# Designing a minibinder against the ribonuclease P protein

The target is the protein component of ribonuclease P from Rhodospirillales.

Target sequence: MSRIPRLKKRREFLSVASTRKKWVTPGLILQVRKRSKPLVSIYKSLKPNAISEGQPDIRIGFTVSKKVGNAPERNRARRRLRAVADLVLFKKARSGFDLVLIGRKETLTRPFAQLEKDLKTALWKTGVHNEAPPPKQKTKHEKSLK

Starting binder: HKKEEDYQFLLALLRRLAKNAESEKERRIYEHLIEVQKKYGRGMSVEEMLAMLDKIQEEYEEELDIAAQ

Predicted complex (target, then binder):
Amino acid sequence: MSRIPRLKKRREFLSVASTRKKWVTPGLILQVRKRSKPLVSIYKSLKPNAISEGQPDIRIGFTVSKKVGNAPERNRARRRLRAVADLVLFKKARSGFDLVLIGRKETLTRPFAQLEKDLKTALWKTGVHNEAPPPKQKTKHEKSLK
Amino acid sequence: HKKEEDYQFLLALLRRLAKNAESEKERRIYEHLIEVQKKYGRGMSVEEMLAMLDKIQEEYEEELDIAAQ
């Protein structure tokens, strides 16, 4: 069963990249583009009717460059990115975004649970997460090495 | 005729959206859609108007996002 519509056209990927809104994690990069609300949605809100709330209104694309690996490796990275997206985005993403997940070298080898955490973090950092982020320190140095 | 009323309603809605836009990108989108509606919208059903405007909005917004690069 298809869960999340896919970006298909080059212009769609380019429009997402052009926003420069992104978050880099060890296992993936998330690019985001907030869409303007469709006029049909605005029009319907003026004449409210019952609405099904099964899944968020989002679209997703996957990009794995040749720098990540050979063709089998890129296919595996893409499969891993798709799997983590299917696990997380259905429940955690806000409506109204186009998303692109970009594979990295570590996409191939990072434990799947860590890819899941990476994506959740990226959703919070880009504003796509549908829940408030956990409490965090207002000022934080890079990573505590001490 | 219901079509003329719907035409004027959507045109007024677009004008309000442009006036209340929170960003320059939003304002340009709605101003563009106002012109499209004025040129092509008269005589359409509301469903036809919305389909036309949403398609053009998506295409134009993509263009603006790419051009801002």

Nobody has measured binding here; every structure and effect we discuss is a computed prediction.

## 1. Positions 30 and 65

We begin by changing the binder's Tyr30 to Leu and Asp65 to Gln, and the pair is predicted to be harmful. Tyr30 only grazes the target's Leu39 and Ile42, but Asp65 forms a salt bridge with its Arg33, which neutral glutamine cannot do. That may be the cost, though the mutant cannot be placed reliably on the target.

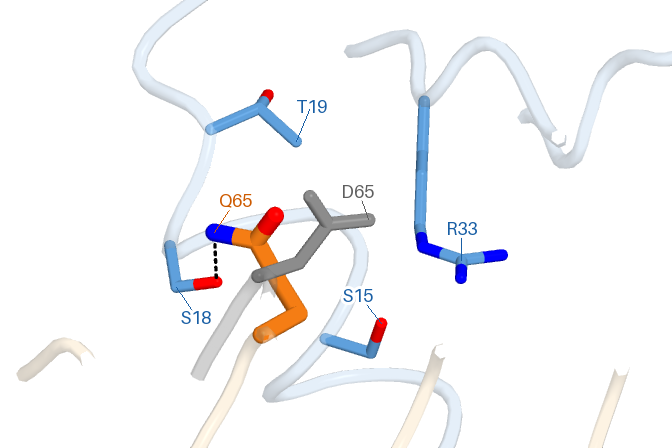
Asp65 to Gln near the target's Arg33 and Ser18, with the old side chain gray, the new one orange and target residues blue. These views use one predicted model apiece and draw its polar contacts as dashes; only those that persist from model to model count as bonds in the text.

## 2. Positions 59, 62 and 66

Glu59 to Asp, Glu62 to Gln and Ile66 to Phe are together expected to hurt. Glutamine removes a negative charge near the target's Glu12, while phenylalanine brings a bulky ring where Ile66 rests against the target's Leu14 and Ser15. The modelled complex is too uncertain to show which matters.

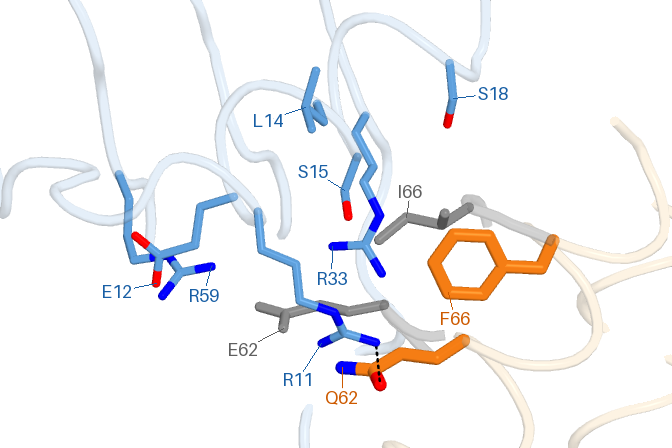
Glu62 to Gln and Ile66 to Phe, with the target's Glu12, Leu14 and Ser15.

## 3. Positions 63, 66 and 69

Now take Glu63 to Arg, Ile66 to Arg and Gln69 to Leu. This is predicted to be harmful, with no dependable binding arrangement. Glu63 brushes the target's Arg11, so added positive charge may be repelled here. The original side chains meeting its Leu14, Ser15 and Ser18 are replaced too.

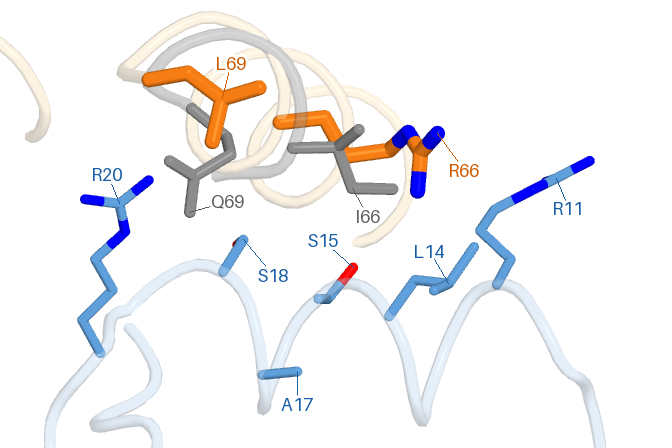
Ile66 to Arg and Gln69 to Leu, with the target's Arg11, Leu14 and Ser18.

## 4. Position 62

Glu62 to Met, on its own, is predicted to be helpful. Glutamate puts a negative charge beside the target's Glu12; methionine lies against Glu12 and keeps the contact with Ser15. We can infer that repulsion gives way to packing. The binder's Glu58 also shifts from the target's Glu12 toward another acid, Asp98. This mutant becomes the incumbent, our best design so far.

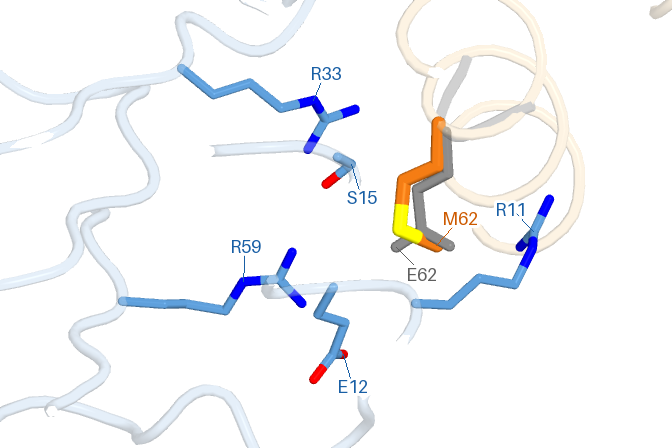
Glu62 to Met beside the target's Glu12 and Ser15.

## 5. Positions 57 and 62

Combining Gln57 to Met with Met62 to Ile is expected to hurt. Position 57 trades a hydrogen bond to the backbone of the target's Lys37 for contact with Pro38. Ile62 keeps the target's Ser15 but meets Arg11 instead of Glu12. Either trade could be responsible.

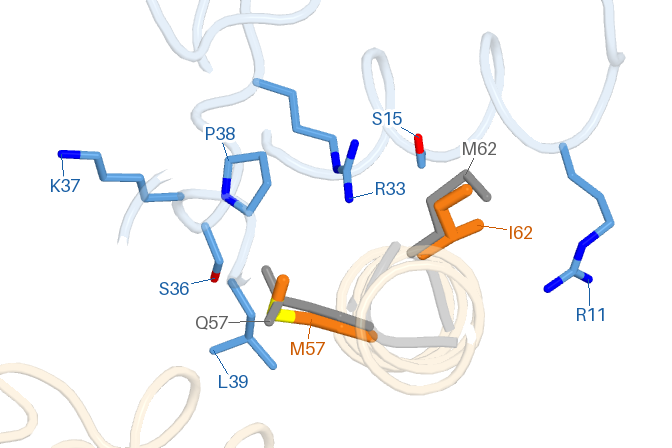
Gln57 to Met and Met62 to Ile, with the target's Arg11, Ser15, Lys37 and Pro38.

## 6. Positions 32 and 57

His32 to Tyr with Gln57 to Met is expected to help. Met57 again gives up the hydrogen bond to lie against the target's Pro38, whose nonpolar ring suits it. Position 32, in the second helix, has no lasting target contact either way, but we cannot exclude a contribution. Both join the incumbent, and suspicion for the previous mutant shifts toward Ile62.

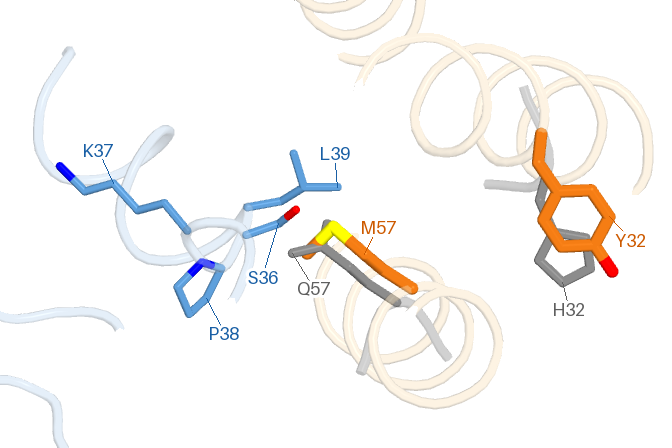
Gln57 to Met and His32 to Tyr, with the target's Lys37 and Pro38.

## 7. Positions 14, 26 and 46

Next come the binder's Leu14 to Ile, Glu26 to Gln and Val46 to Ile, a set predicted to be helpful. Position 14 still meets the target's Leu39, position 46 still meets Tyr43, and position 26 makes no persistent contact. The binder's Met57 now also reaches the target's Ser36. Snugger hydrophobic packing is plausible, but no single substitution can claim the gain. All three are carried forward.

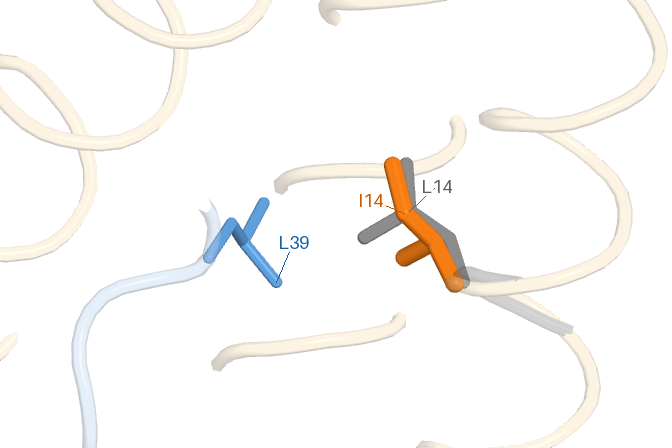
The binder's Leu14 to Ile beside the target's Leu39.

## 8. Positions 49 and 62

With Met49 to Ile and Met62 to Ile, the change is predicted to be harmful. Position 49 stays off the interface, while Ile62 again swaps the target's Glu12 for Arg11. Seeing this twice suggests that long, flexible methionine fits better than a branched side chain, although Ile62 is never tested alone.

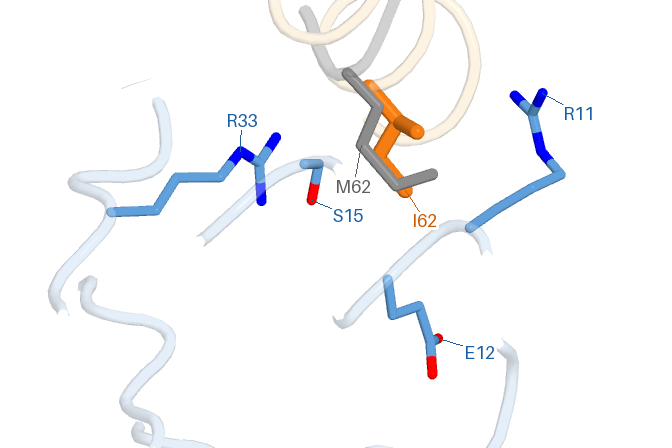
Met62 to Ile, with the target's Arg11, Glu12 and Ser15.

## 9. Positions 9, 57 and 66

Phe9 to Tyr, Met57 to Glu and Ile66 to Val are expected to hurt badly. Tyrosine adds a hydroxyl where Phe9 meets the target's Tyr43 and Leu46, glutamate puts charge by its Pro38, and valine shortens the side chain facing its Leu14. Each could spoil packing, but no trustworthy complex emerges.

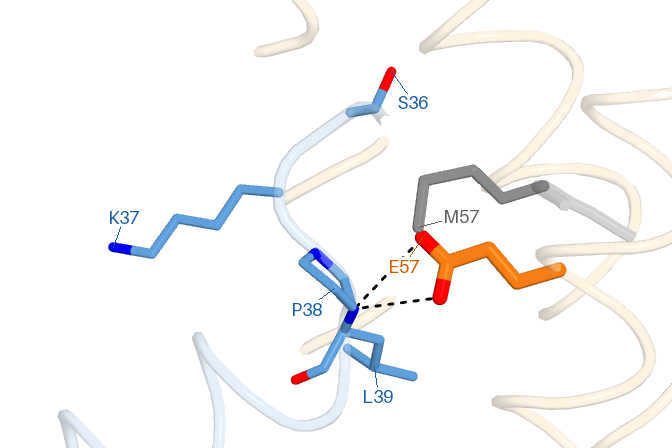
Met57 to Glu near the target's Ser36 and Pro38.

## 10. Positions 13 and 66

Leu13 to Ile plus Ile66 to His is predicted to be very harmful. Ile13 keeps the target's Leu46 but loses Ile42, and His66 lets go of the target's Leu14 and Ser15. Elsewhere, losses include the salt bridge from the binder's Glu61 to the target's Arg33. Both ends of the interface appear to loosen.

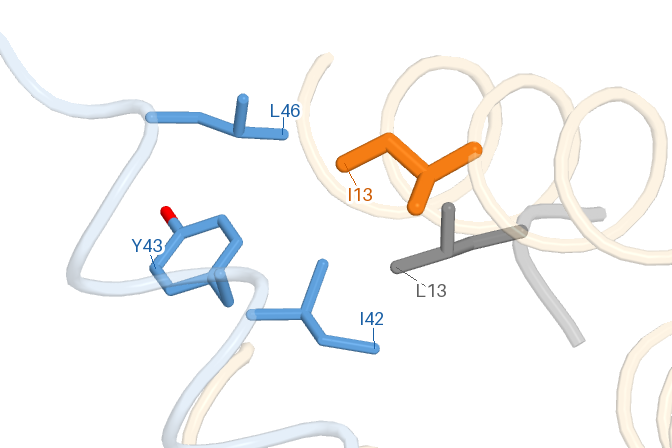
Leu13 to Ile, with the target's Ile42, Tyr43 and Leu46.

## 11. Positions 33, 53 and 61

What about Leu33 to Val, Leu53 to Lys and Glu61 to Met? They are expected to hurt severely, leaving the binder's placement uncertain. Lysine brings charge to a hydrophobic contact with the target's Leu39. Methionine cannot reproduce Glu61's salt bridge to the target's Arg33 or its hydrogen bonds to Ser36. Either could explain the result.

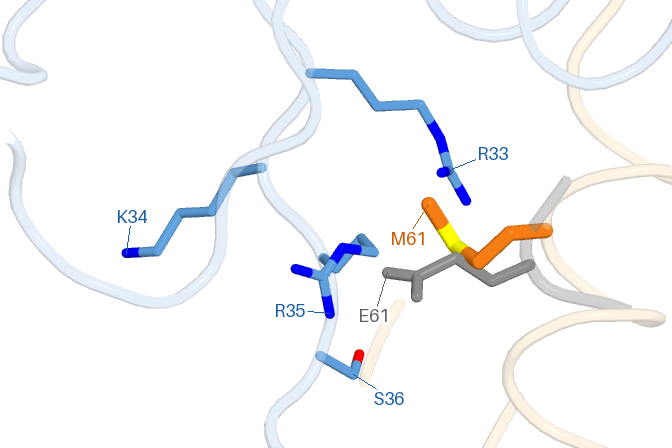
Glu61 to Met near the target's Arg33 and Ser36, with the mutant overlaid on the earlier design's pose.

## 12. Positions 25, 46 and 66

Lys25 to Asn, Ile46 to Leu and Ile66 to Leu are predicted to be strongly harmful. Both leucines keep their partners, and position 25 loses only a glancing touch with the target's Lys34. The binder's Met57 slips off the target's Ser36, and Met62 trades Ser15 for Arg11. These shifts hardly explain so large an effect.

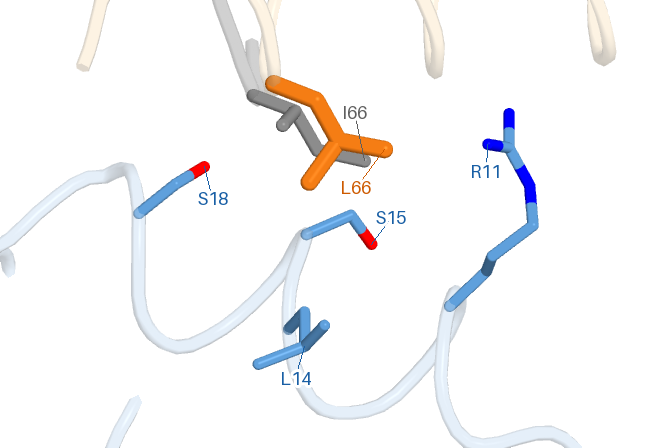
Ile66 to Leu beside the target's Leu14 and Ser15.

## 13. Positions 63 and 66

Glu63 to Tyr with Ile66 to Tyr is expected to hurt a great deal. Neither ring settles against the target. Glu63 had only a marginal contact with the target's Arg11, so losing Ile66's hold on Leu14 and Ser15 seems the likelier cause.

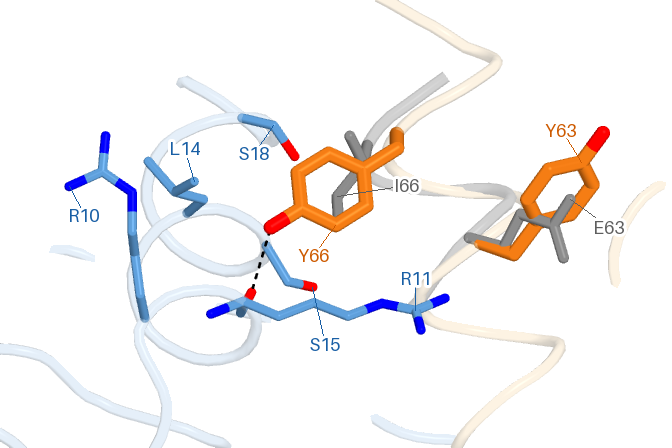
Glu63 to Tyr and Ile66 to Tyr, with the target's Arg11, Leu14 and Ser15.

## 14. Positions 29 and 57

We try Ile29 to Met and Met57 to Val, which are predicted to be very harmful. Position 29 skims the target's Ser36 either way. Valine, probably too short, loses Pro38 and scarcely reaches Ser36. The binder's Glu61 also loses its salt bridge to the target's Arg33.

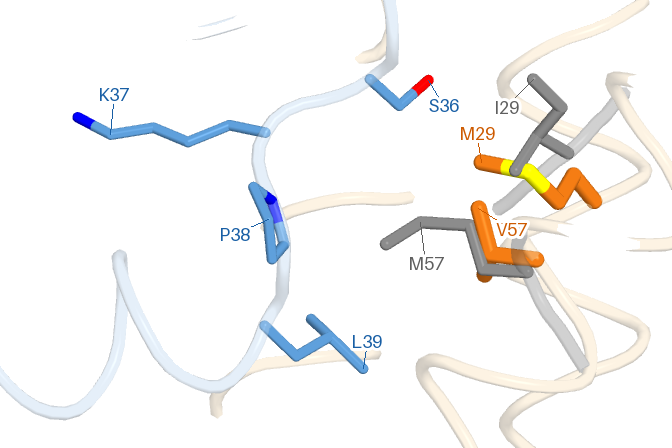
Met57 to Val and Ile29 to Met, with the target's Ser36 and Pro38.

## 15. Position 66

Ile66 to Arg alone is expected to hurt badly. Contact with the target's Leu14 and Ser15 is replaced by a positive charge near its Arg11, and the binder's Glu61 again parts from the target's Arg33. Lost packing and repulsion probably compound each other.

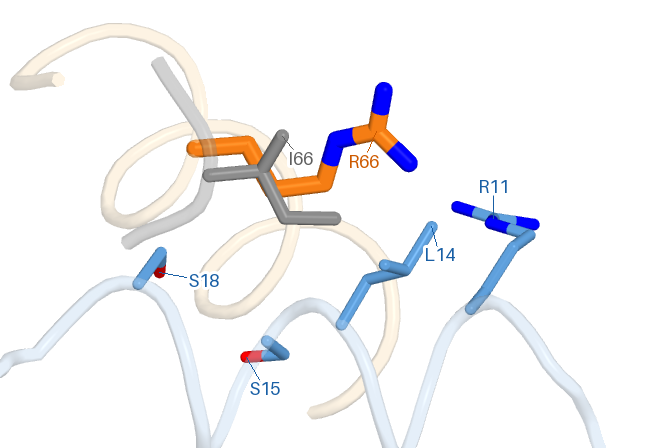
Ile66 to Arg, with the target's Arg11, Leu14 and Ser15.

## 16. Position 66

Ile66 to Val, also alone, is predicted to be strongly harmful. Valine still meets the target's Leu14 and Ser15, so the contacts offer no explanation. It is just one carbon smaller, which suggests that this site needs isoleucine's particular size and shape.

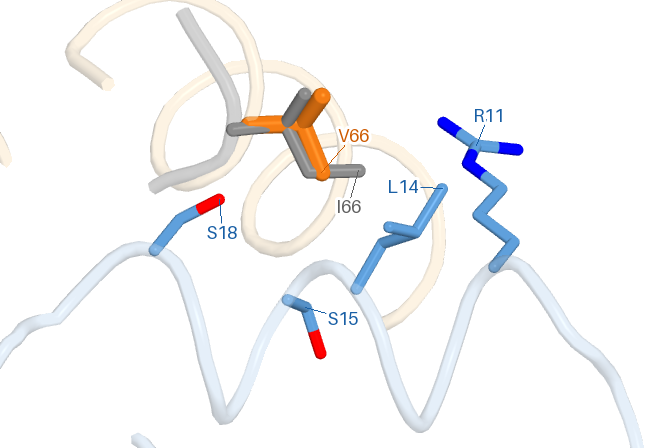
Ile66 to Val beside the target's Leu14 and Ser15.

## 17. Positions 29, 65 and 69

Ile29 to Leu, Asp65 to Trp and Gln69 to Asn are expected to hurt severely. Tryptophan cannot keep Asp65's salt bridge to the target's Arg33, and asparagine may be too short for Gln69's hydrogen bond to its Ser18. Without a credible complex, these remain guesses.

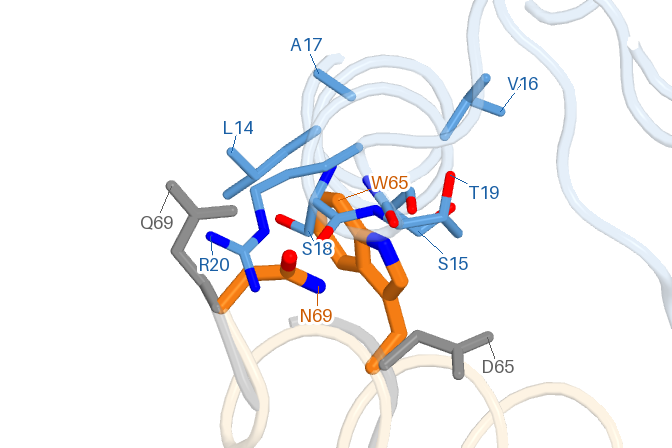
Asp65 to Trp and Gln69 to Asn near the target's Ser18, with the mutant overlaid on the earlier design's pose.

## What this target wants

Mutant 7 is the best overall, predicted to be far better than the start and to form a well-defined interface. It carries Leu14 to Ile, Glu26 to Gln, His32 to Tyr, Val46 to Ile, Gln57 to Met and Glu62 to Met.

Final binder: HKKEEDYQFLLALIRRLAKNAESEKQRRIYEYLIEVQKKYGRGMSIEEMLAMLDKIMEEYEMELDIAAQ

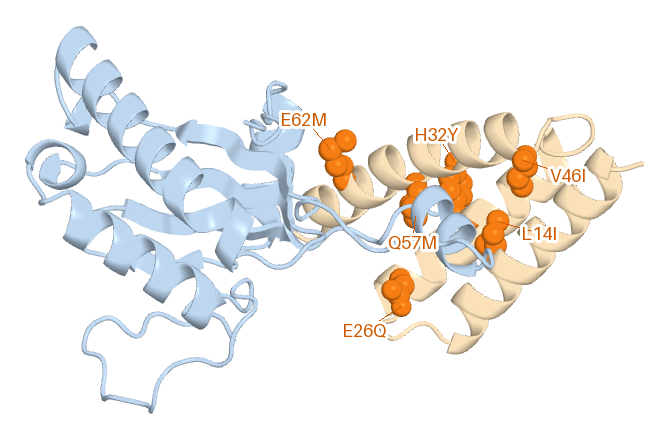
The final complex, with the target pale blue, the binder pale orange and side chains that differ from the start as orange spheres.

The predictions favor a hydrophobic face over the target's Leu39, Val40, Ile42, Tyr43 and Leu46. The binder supplies it through Phe9, Leu13, Ile14 and Leu17 in its first helix, and Ile46, Leu50 and Leu53 in its third.

Along that third helix, they favor acids with partners: Asp54 bonds to the backbone of the target's Leu39 and Val40, Glu58 pairs with its Arg59, and Glu61 and Asp65 pair with its Arg33. At the tip, Gln69 bonds to the target's Ser18. None of these is tested singly.

Between them, the predictions favor methionine at binder position 57, against the target's Ser36 and Pro38, and at 62, against its Glu12 and Ser15. At 66 they favor isoleucine, since every mutant that replaces it does worse. They argue against an acid at 62, short branched side chains at 57 or 62, positive charge near the target's Arg11, and giving up the salt bridges to its Arg33.